# Reworking a nanobody against a Pseudomonas peptidase

The target was a Pseudomonas peptidase, possibly a single domain of it: MGMNRPSQKLRQELLDMAATGDELVTEVSRIAERCDEMAAFLLRGLLGRMYDNVVQLEALAEEVRAGRIVRQSPDES

The starting binder was a 121-residue nanobody: QLQLVESGGGLVQAGGSMRLSCAASGTVSILYMGWHRQAPGKQRELVARINPYSTRYDDSVKGRFTISRDNTKNTVYLQMNSLKVEDTAVYYCAALARIYSGGEDLVYDYWGQGTQVTVSS

Here is the predicted structure of the unmutated complex.
Amino acid sequence: MGMNRPSQKLRQELLDMAATGDELVTEVSRIAERCDEMAAFLLRGLLGRMYDNVVQLEALAEEVRAGRIVRQSPDES
Amino acid sequence: QLQLVESGGGLVQAGGSMRLSCAASGTVSILYMGWHRQAPGKQRELVARINPYSTRYDDSVKGRFTISRDNTKNTVYLQMNSLKVEDTAVYYCAALARIYSGGEDLVYDYWGQGTQVTVSS
Repeated sequence: MGMNRPSQKLRQELLDMAATGDELVTEVSRIAERCDEMAAFLLRGLLGRMYDNVVQLEALAEEVRAGRIVRQSPDES
Repeated sequence: QLQLVESGGGLVQAGGSMRLSCAASGTVSILYMGWHRQAPGKQRELVARINPYSTRYDDSVKGRFTISRDNTKNTVYLQMNSLKVEDTAVYYCAALARIYSGGEDLVYDYWGQGTQVTVSS
């Protein structure tokens, strides 16, 4: 792990946001199971877009780990 | 439609290891696969999840459990090491999948039948 501390914190923040999104996807799926057919259909259409955001956050976190995204140290401004 | 078939559960002594397998079959786009567990009297909870970019684990199993996926067979594995009595539960394979229907991409969660894991002291 060659990340500076600001970048380590950024990566963790992105992963935390992804985890929250994943929990929301799970909860909305549970709600869709209890809805009537029309409401469930609409919710299940939205779930795909919600999960795409989770994947994007995880991909950004990987770019931080790999060094392609770097957050500057406050002491270097 | 997606079907999930679990295998590998059973009885094991505390401190032991066990490997669960889940094979997915069907003609759908799988977004992620993972494992949940339900202990007696408790709600079903996430244990581990894997997608093409990352893995996620419940804090209670980090460092002891490892999820992996064989993309050529649409199979996920859960390697469980250093098992504790608290890990006793029914373990469910789960998948989130995208299905194109009625002109829309729809997302469904799918669940396996569950496999009992019992850790004795």

The site lay on the target's helices, where Val25, Phe41, Leu47, Tyr51 and Val55 offered nonpolar surface among acidic Asp22, Glu33, Asp52 and Glu58 and basic Arg44. All three nanobody CDR loops touched it. Numbering is sequential along each chain, without an antibody scheme. Every structure and binding effect here was predicted by computation rather than measured.

## Trial 1

Tyr32Asp with Tyr108Trp was predicted to bind more weakly than the start. The binder's tyrosines had rested against target Tyr51 and Arg44, respectively. The variant could not be placed reliably, so its contacts were unknown. An aspartate near target Asp22 may have been unfavorable, but neither replacement was tested alone.

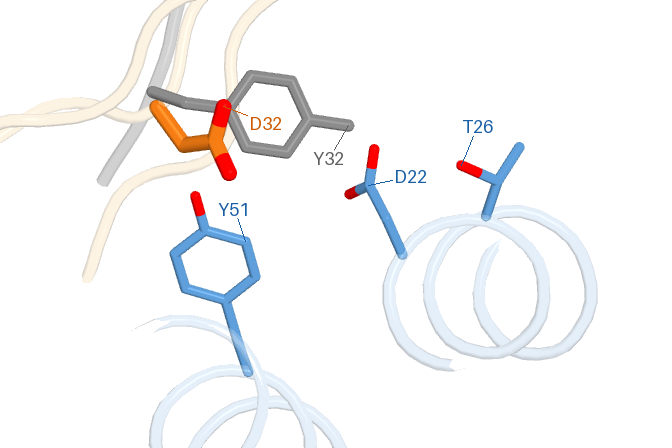
Tyr32Asp is overlaid on the earlier pose, with the old side chain gray, the new one orange, and target Asp22, Thr26 and Tyr51 blue. These views use one predicted model apiece and draw its polar contacts as dashes; the text goes by what most predictions agree on, which may be fewer bonds.

## Trial 2

Glu104Gly, in CDR3, left predicted binding about the same, and the start remained the running best. Glutamate had lain against target Phe41, whereas glycine made no lasting contact. That pairing of an acid with an aromatic ring apparently contributed little.

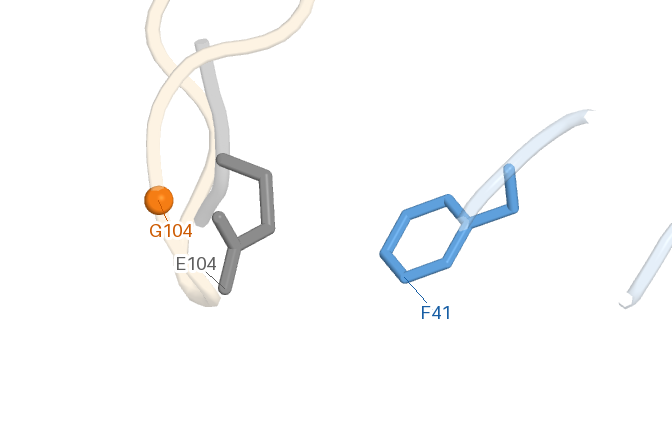
Glu104Gly is shown beside target Phe41.

## Trial 3

Arg56Met, in CDR2, was expected to hurt binding. The arginine had touched target Ala19 and formed salt bridges with Asp22 and Glu58. No dependable model of the new complex emerged, but methionine is long and uncharged, suggesting that the positive charge mattered.

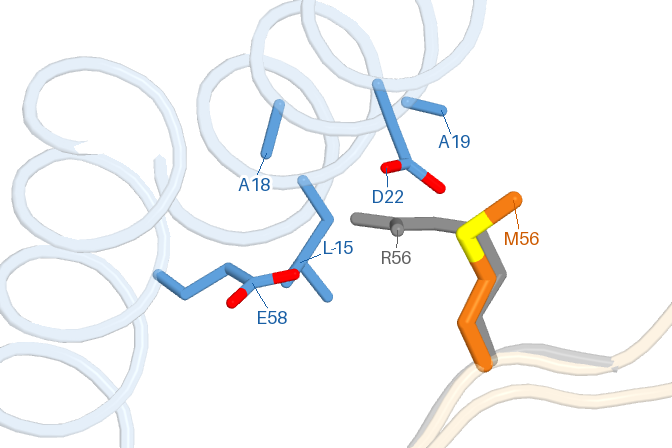
Arg56Met is overlaid on the earlier pose near target Ala19, Asp22 and Glu58.

## Trial 4

Arg56Tyr was also predicted to diminish binding. Its orientation on the target was uncertain. Tyrosine can pack and donate a hydrogen bond, but like methionine it cannot form salt bridges with target Asp22 and Glu58, which strengthened the case for charge.

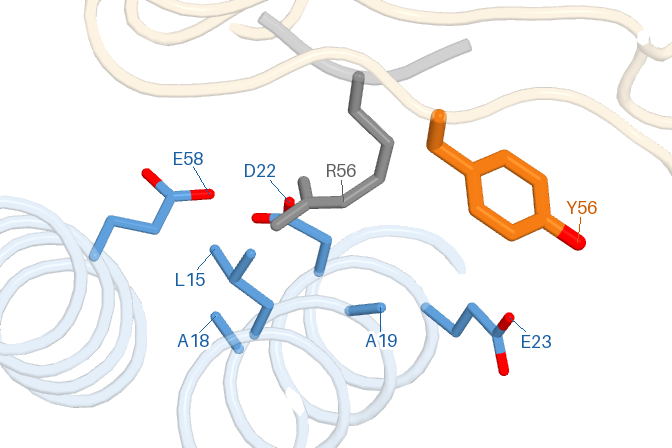
Arg56Tyr is shown with target Ala19, Asp22 and Glu58.

## Trial 5

Asp105Ser made no appreciable difference to predicted binding and was not kept. Both side chains only grazed target Arg44 and Gly45, so this CDR3 acid was probably too peripheral to gain much from the arginine.

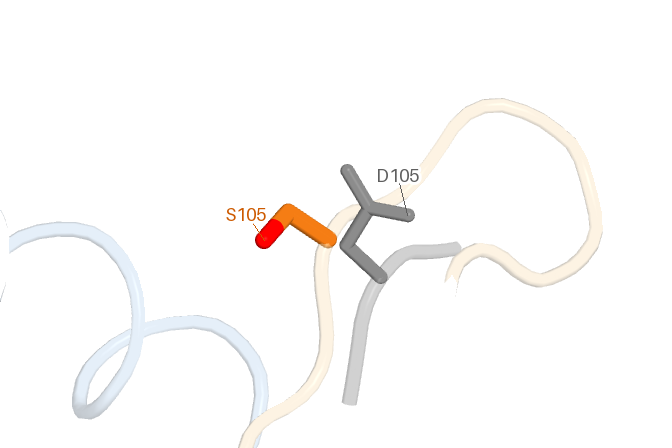
Asp105Ser is shown with no target residue near enough to draw.

## Trial 6

With Ser54Ile, predicted binding was essentially unchanged, and serine stayed. This CDR2 serine had touched and hydrogen-bonded to target Glu58. Isoleucine gave up the bond but packed against both Glu58 and Leu15, so added nonpolar contact may have offset the loss.

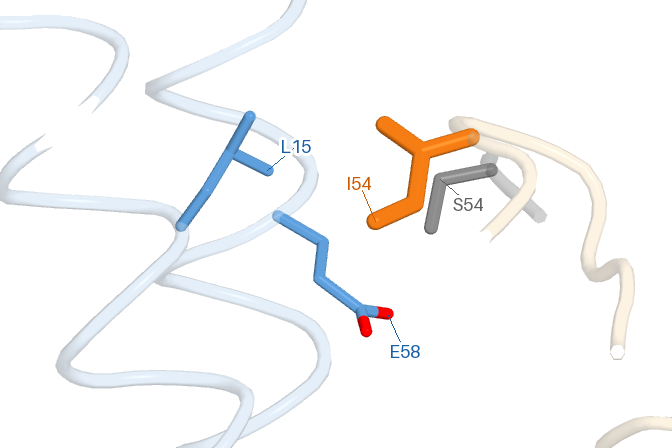
Ser54Ile is shown with target Leu15 and Glu58.

## Trial 7

Together, Leu31Asn and Tyr108Glu were expected to hurt binding. Binder Leu31, in CDR1, had leaned on target Tyr51, and binder Tyr108 on target Arg44. Polar asparagine might cover an aromatic ring less well than leucine, but with paired replacements and no trustworthy pose, the cause stayed open.

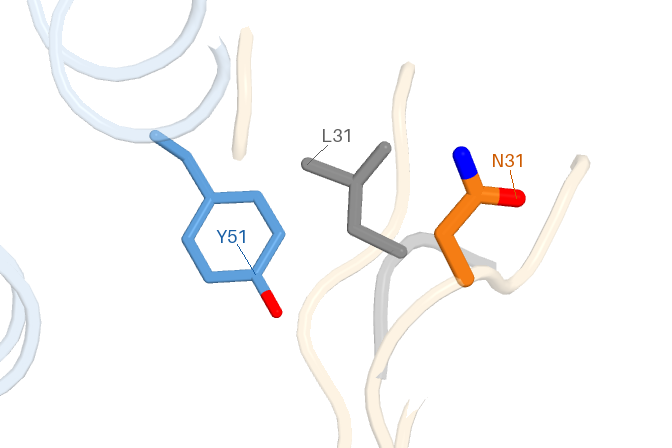
Leu31Asn is overlaid on the earlier pose beside target Tyr51.

## Trial 8

The Leu106Asp variant was predicted to bind more weakly. This CDR3 leucine had nestled against target Phe41 and Arg44. The new geometry was unresolved, but any attraction between aspartate and arginine seemingly failed to repay the lost hydrophobic packing.

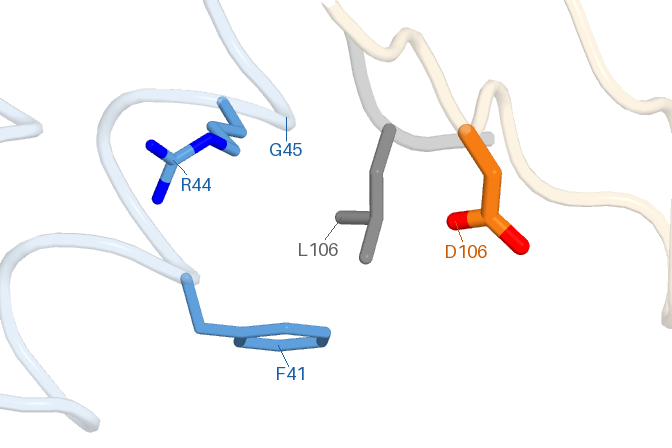
Leu106Asp is shown with target Phe41, Arg44 and Gly45.

## Trial 9

Ile99Tyr, Ser101Glu, Glu104Gly and Tyr108Glu, all in CDR3, were together predicted to boost binding, and all four entered the running best. Position 99 had no persistent contact before or after, positions 101 and 104 let go of target Phe41, and Glu108 only brushed target Arg44, where tyrosine had packed.

Elsewhere, the binder's own framework Arg44 gained a salt bridge to target Glu33. Binder Asn51 and Val107 gained packing on target Tyr51 and Arg44, respectively, while binder Arg56, Leu96 and Leu106 lost theirs on target Ala19, Tyr51 and Arg44. Contacts at the replaced positions did not explain the gain, and no single replacement could be credited.

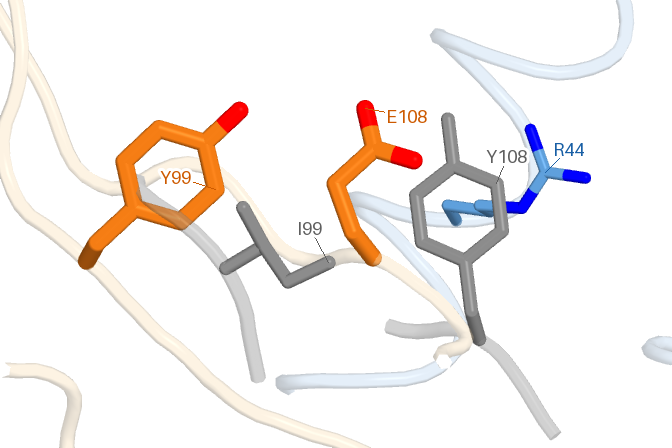
Tyr108Glu and Ile99Tyr are shown with target Arg44.

## Trial 10

Leu31His, Arg49Leu, Arg56Asn and Asp109Gln were together predicted to diminish binding sharply. In the running best, both binder arginines had formed salt bridges with target Asp22, and Arg49 had hydrogen-bonded to target Thr26. Binder Leu31 had met target Tyr51, while binder Asp109 had engaged target Ser29 and Arg44. The variant had no reliable placement. Losing both positive charges was a plausible cause, though the other replacements may have contributed.

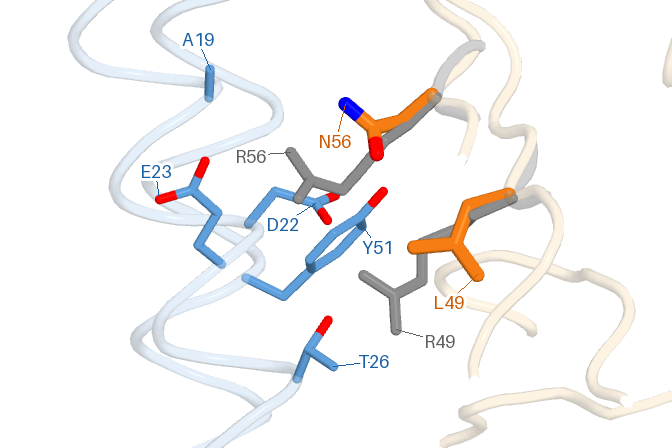
Arg56Asn and Arg49Leu are overlaid on the earlier pose near target Ala19, Asp22 and Thr26.

## Trial 11

The variant carrying Tyr53Val and Ser54Asn was predicted to bind far more weakly. Binder Tyr53 had spread across target Val55, Glu58 and Ala59, with binder Ser54 hydrogen-bonded to that glutamate. The new contacts could not be established. Since position 54 had tolerated isoleucine, suspicion fell on the lost ring, although asparagine was never tested alone.

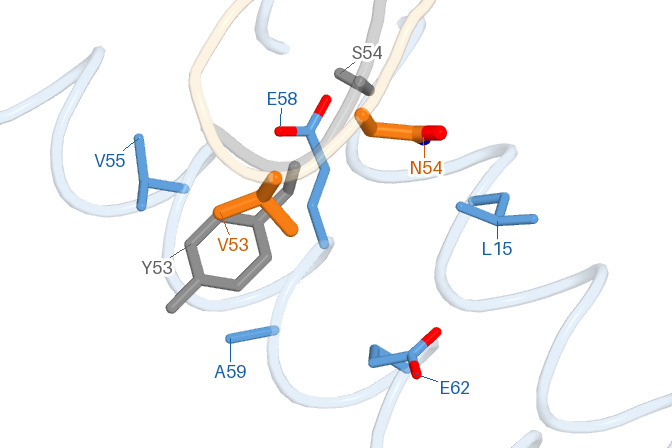
Tyr53Val and Ser54Asn are shown with target Leu15, Val55, Glu58 and Ala59.

## Trial 12

Tyr53Met with Val107Trp was expected to hurt binding badly, and it yielded no convincing pose. The binder again lost the ring covering target Val55, Glu58 and Ala59. Its Val107 had sat against target Arg44 and Gly48, where a close approach to the helix probably left little room for tryptophan. Either change could have been responsible.

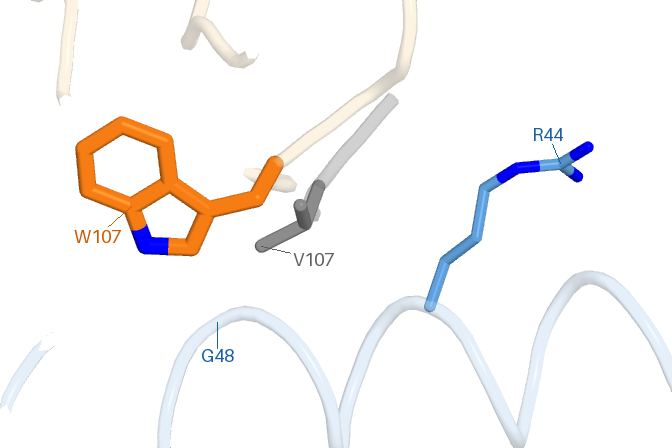
Val107Trp is overlaid on the earlier pose beside target Arg44 and Gly48.

## Trial 13

The Tyr32Ala variant was predicted to bind more tightly and became the running best. Tyrosine had packed against target Val25 and Tyr51, whereas alanine merely skimmed Tyr51, and the nanobody shifted. Binder Leu96 regained its packing on target Tyr51, while target Arg44 recovered its packing with binder Leu106 and its backbone hydrogen bond with binder Val107. The three contacts gained in trial 9 disappeared.

Trimming the ring may have let CDR3 seat better. Aspartate had also shortened this side chain in trial 1, but it brought a charge and came with another replacement.

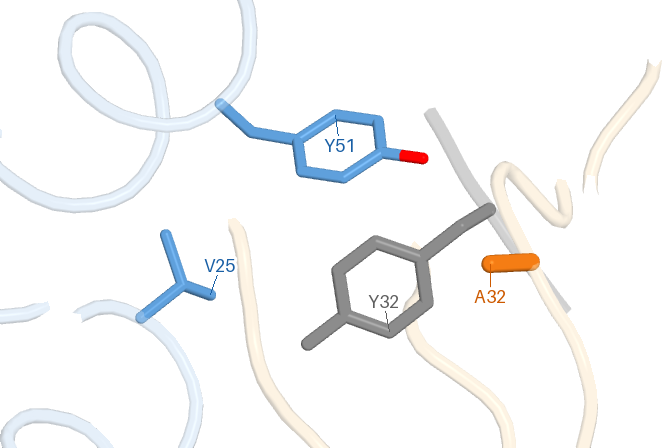
Tyr32Ala is shown with target Val25 and Tyr51.

## Trial 14

Val107Gln was predicted to diminish binding greatly. Valine had fitted against target Leu47 and Gly48 while bonding backbone to backbone with Arg44, which glutamine hardly reached. Binder Arg98 and Trp111 also lost hydrogen bonds to target Gly48 and Glu33, respectively, although binder Ala32 settled onto target Tyr51. A compact nonpolar residue at 107 thus appeared to anchor the loop.

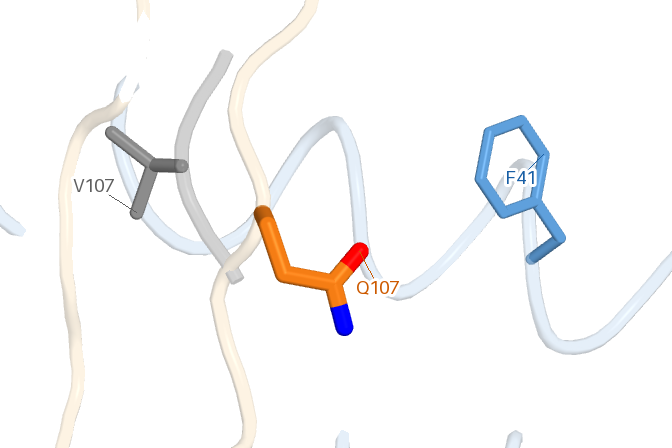
Val107Gln is shown near target Phe41, with the old binder overlaid on the new pose.

## Trial 15

Gly102Ile with Asp109Leu was expected to be roughly neutral for binding, and neither was carried forward. Position 102 stayed at the fringe of target Phe41. Binder Asp109 had by now only glancing contact with target Ser29 and Glu33, and leucine packed against that serine without evident net benefit.

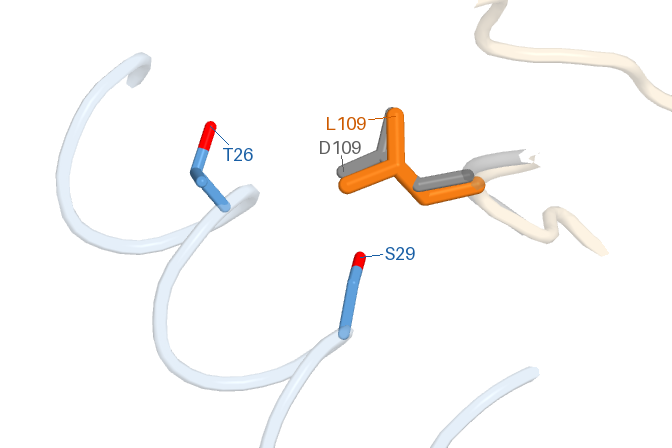
Asp109Leu is shown with target Thr26 and Ser29.

## Trial 16

Leu96Glu was expected to hurt binding severely. This CDR3 leucine had lain against target Val25 and Tyr51. The variant's position remained uncertain, but burying a carboxylate on that nonpolar patch, near target Asp22, would probably be costly.

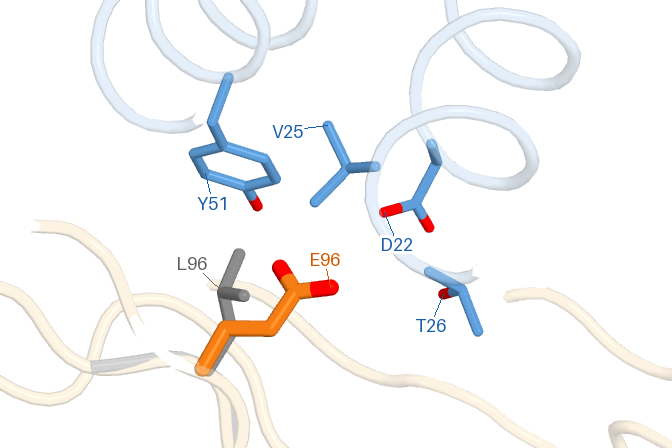
Leu96Glu is overlaid on the earlier pose near target Asp22, Val25 and Tyr51.

## Trial 17

Ser29Thr and Asp109Tyr were together expected to help binding, and both were kept. Binder position 29, in CDR1, made no stable contact with either side chain. Binder Tyr109 packed against target Thr26 and Ser29 and formed a backbone hydrogen bond to the latter, where aspartate had made only light contact. That made the tyrosine the likelier contributor, though it was not isolated.

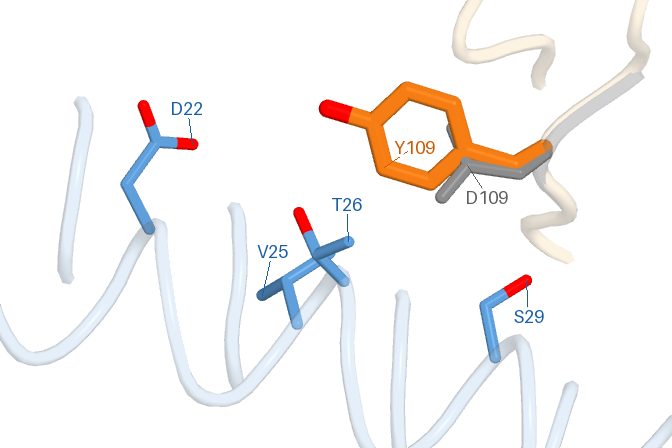
Asp109Tyr is shown with target Asp22, Val25, Thr26 and Ser29.

## The final design and what the target wants

The overall best came from trial 17 and was predicted to bind far more tightly than the start, with moderate confidence in its modelled interface. It carried Ser29Thr, Tyr32Ala, Ile99Tyr, Ser101Glu, Glu104Gly, Tyr108Glu and Asp109Tyr.

Its sequence was: QLQLVESGGGLVQAGGSMRLSCAASGTVTILAMGWHRQAPGKQRELVARINPYSTRYDDSVKGRFTISRDNTKNTVYLQMNSLKVEDTAVYYCAALARYYEGGGDLVEYYWGQGTQVTVSS

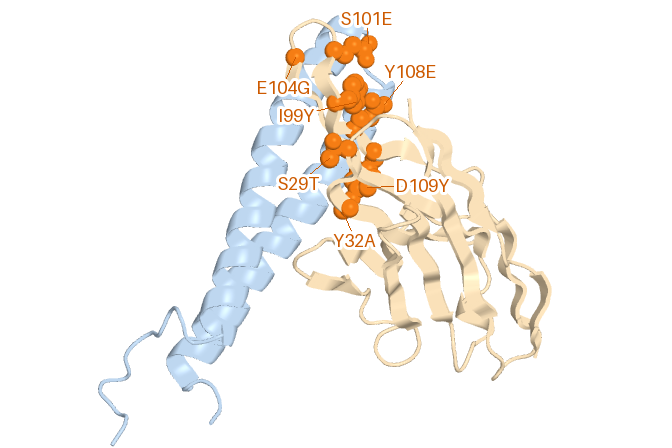
The final complex is shown with the target pale blue, the binder pale orange, and side chains that differ from the start as orange spheres.

The predictions favored positive charge facing the target's acids. Binder Arg49 and Arg56 paired with target Asp22 and Glu58, and binder Arg98, never varied, with target Asp52. They also favored nonpolar contacts along the helices: binder Leu96 on target Val25 and Tyr51, Leu106 on target Phe41 and Arg44, and compact Val107 on target Leu47 and Gly48. At binder position 32, alanine was preferred to tyrosine despite touching less.

Support for binder Leu31, aromatic rings at 53 and 109, and Glu108, which ended up in a salt bridge with target Arg44, came only from combined replacements. Binder positions 54, 102, 104 and 105 tolerated change. The clearest things to avoid, by these predictions, were removing the charge at 56, putting acids at 96 or 106, and placing a longer polar side chain at 107.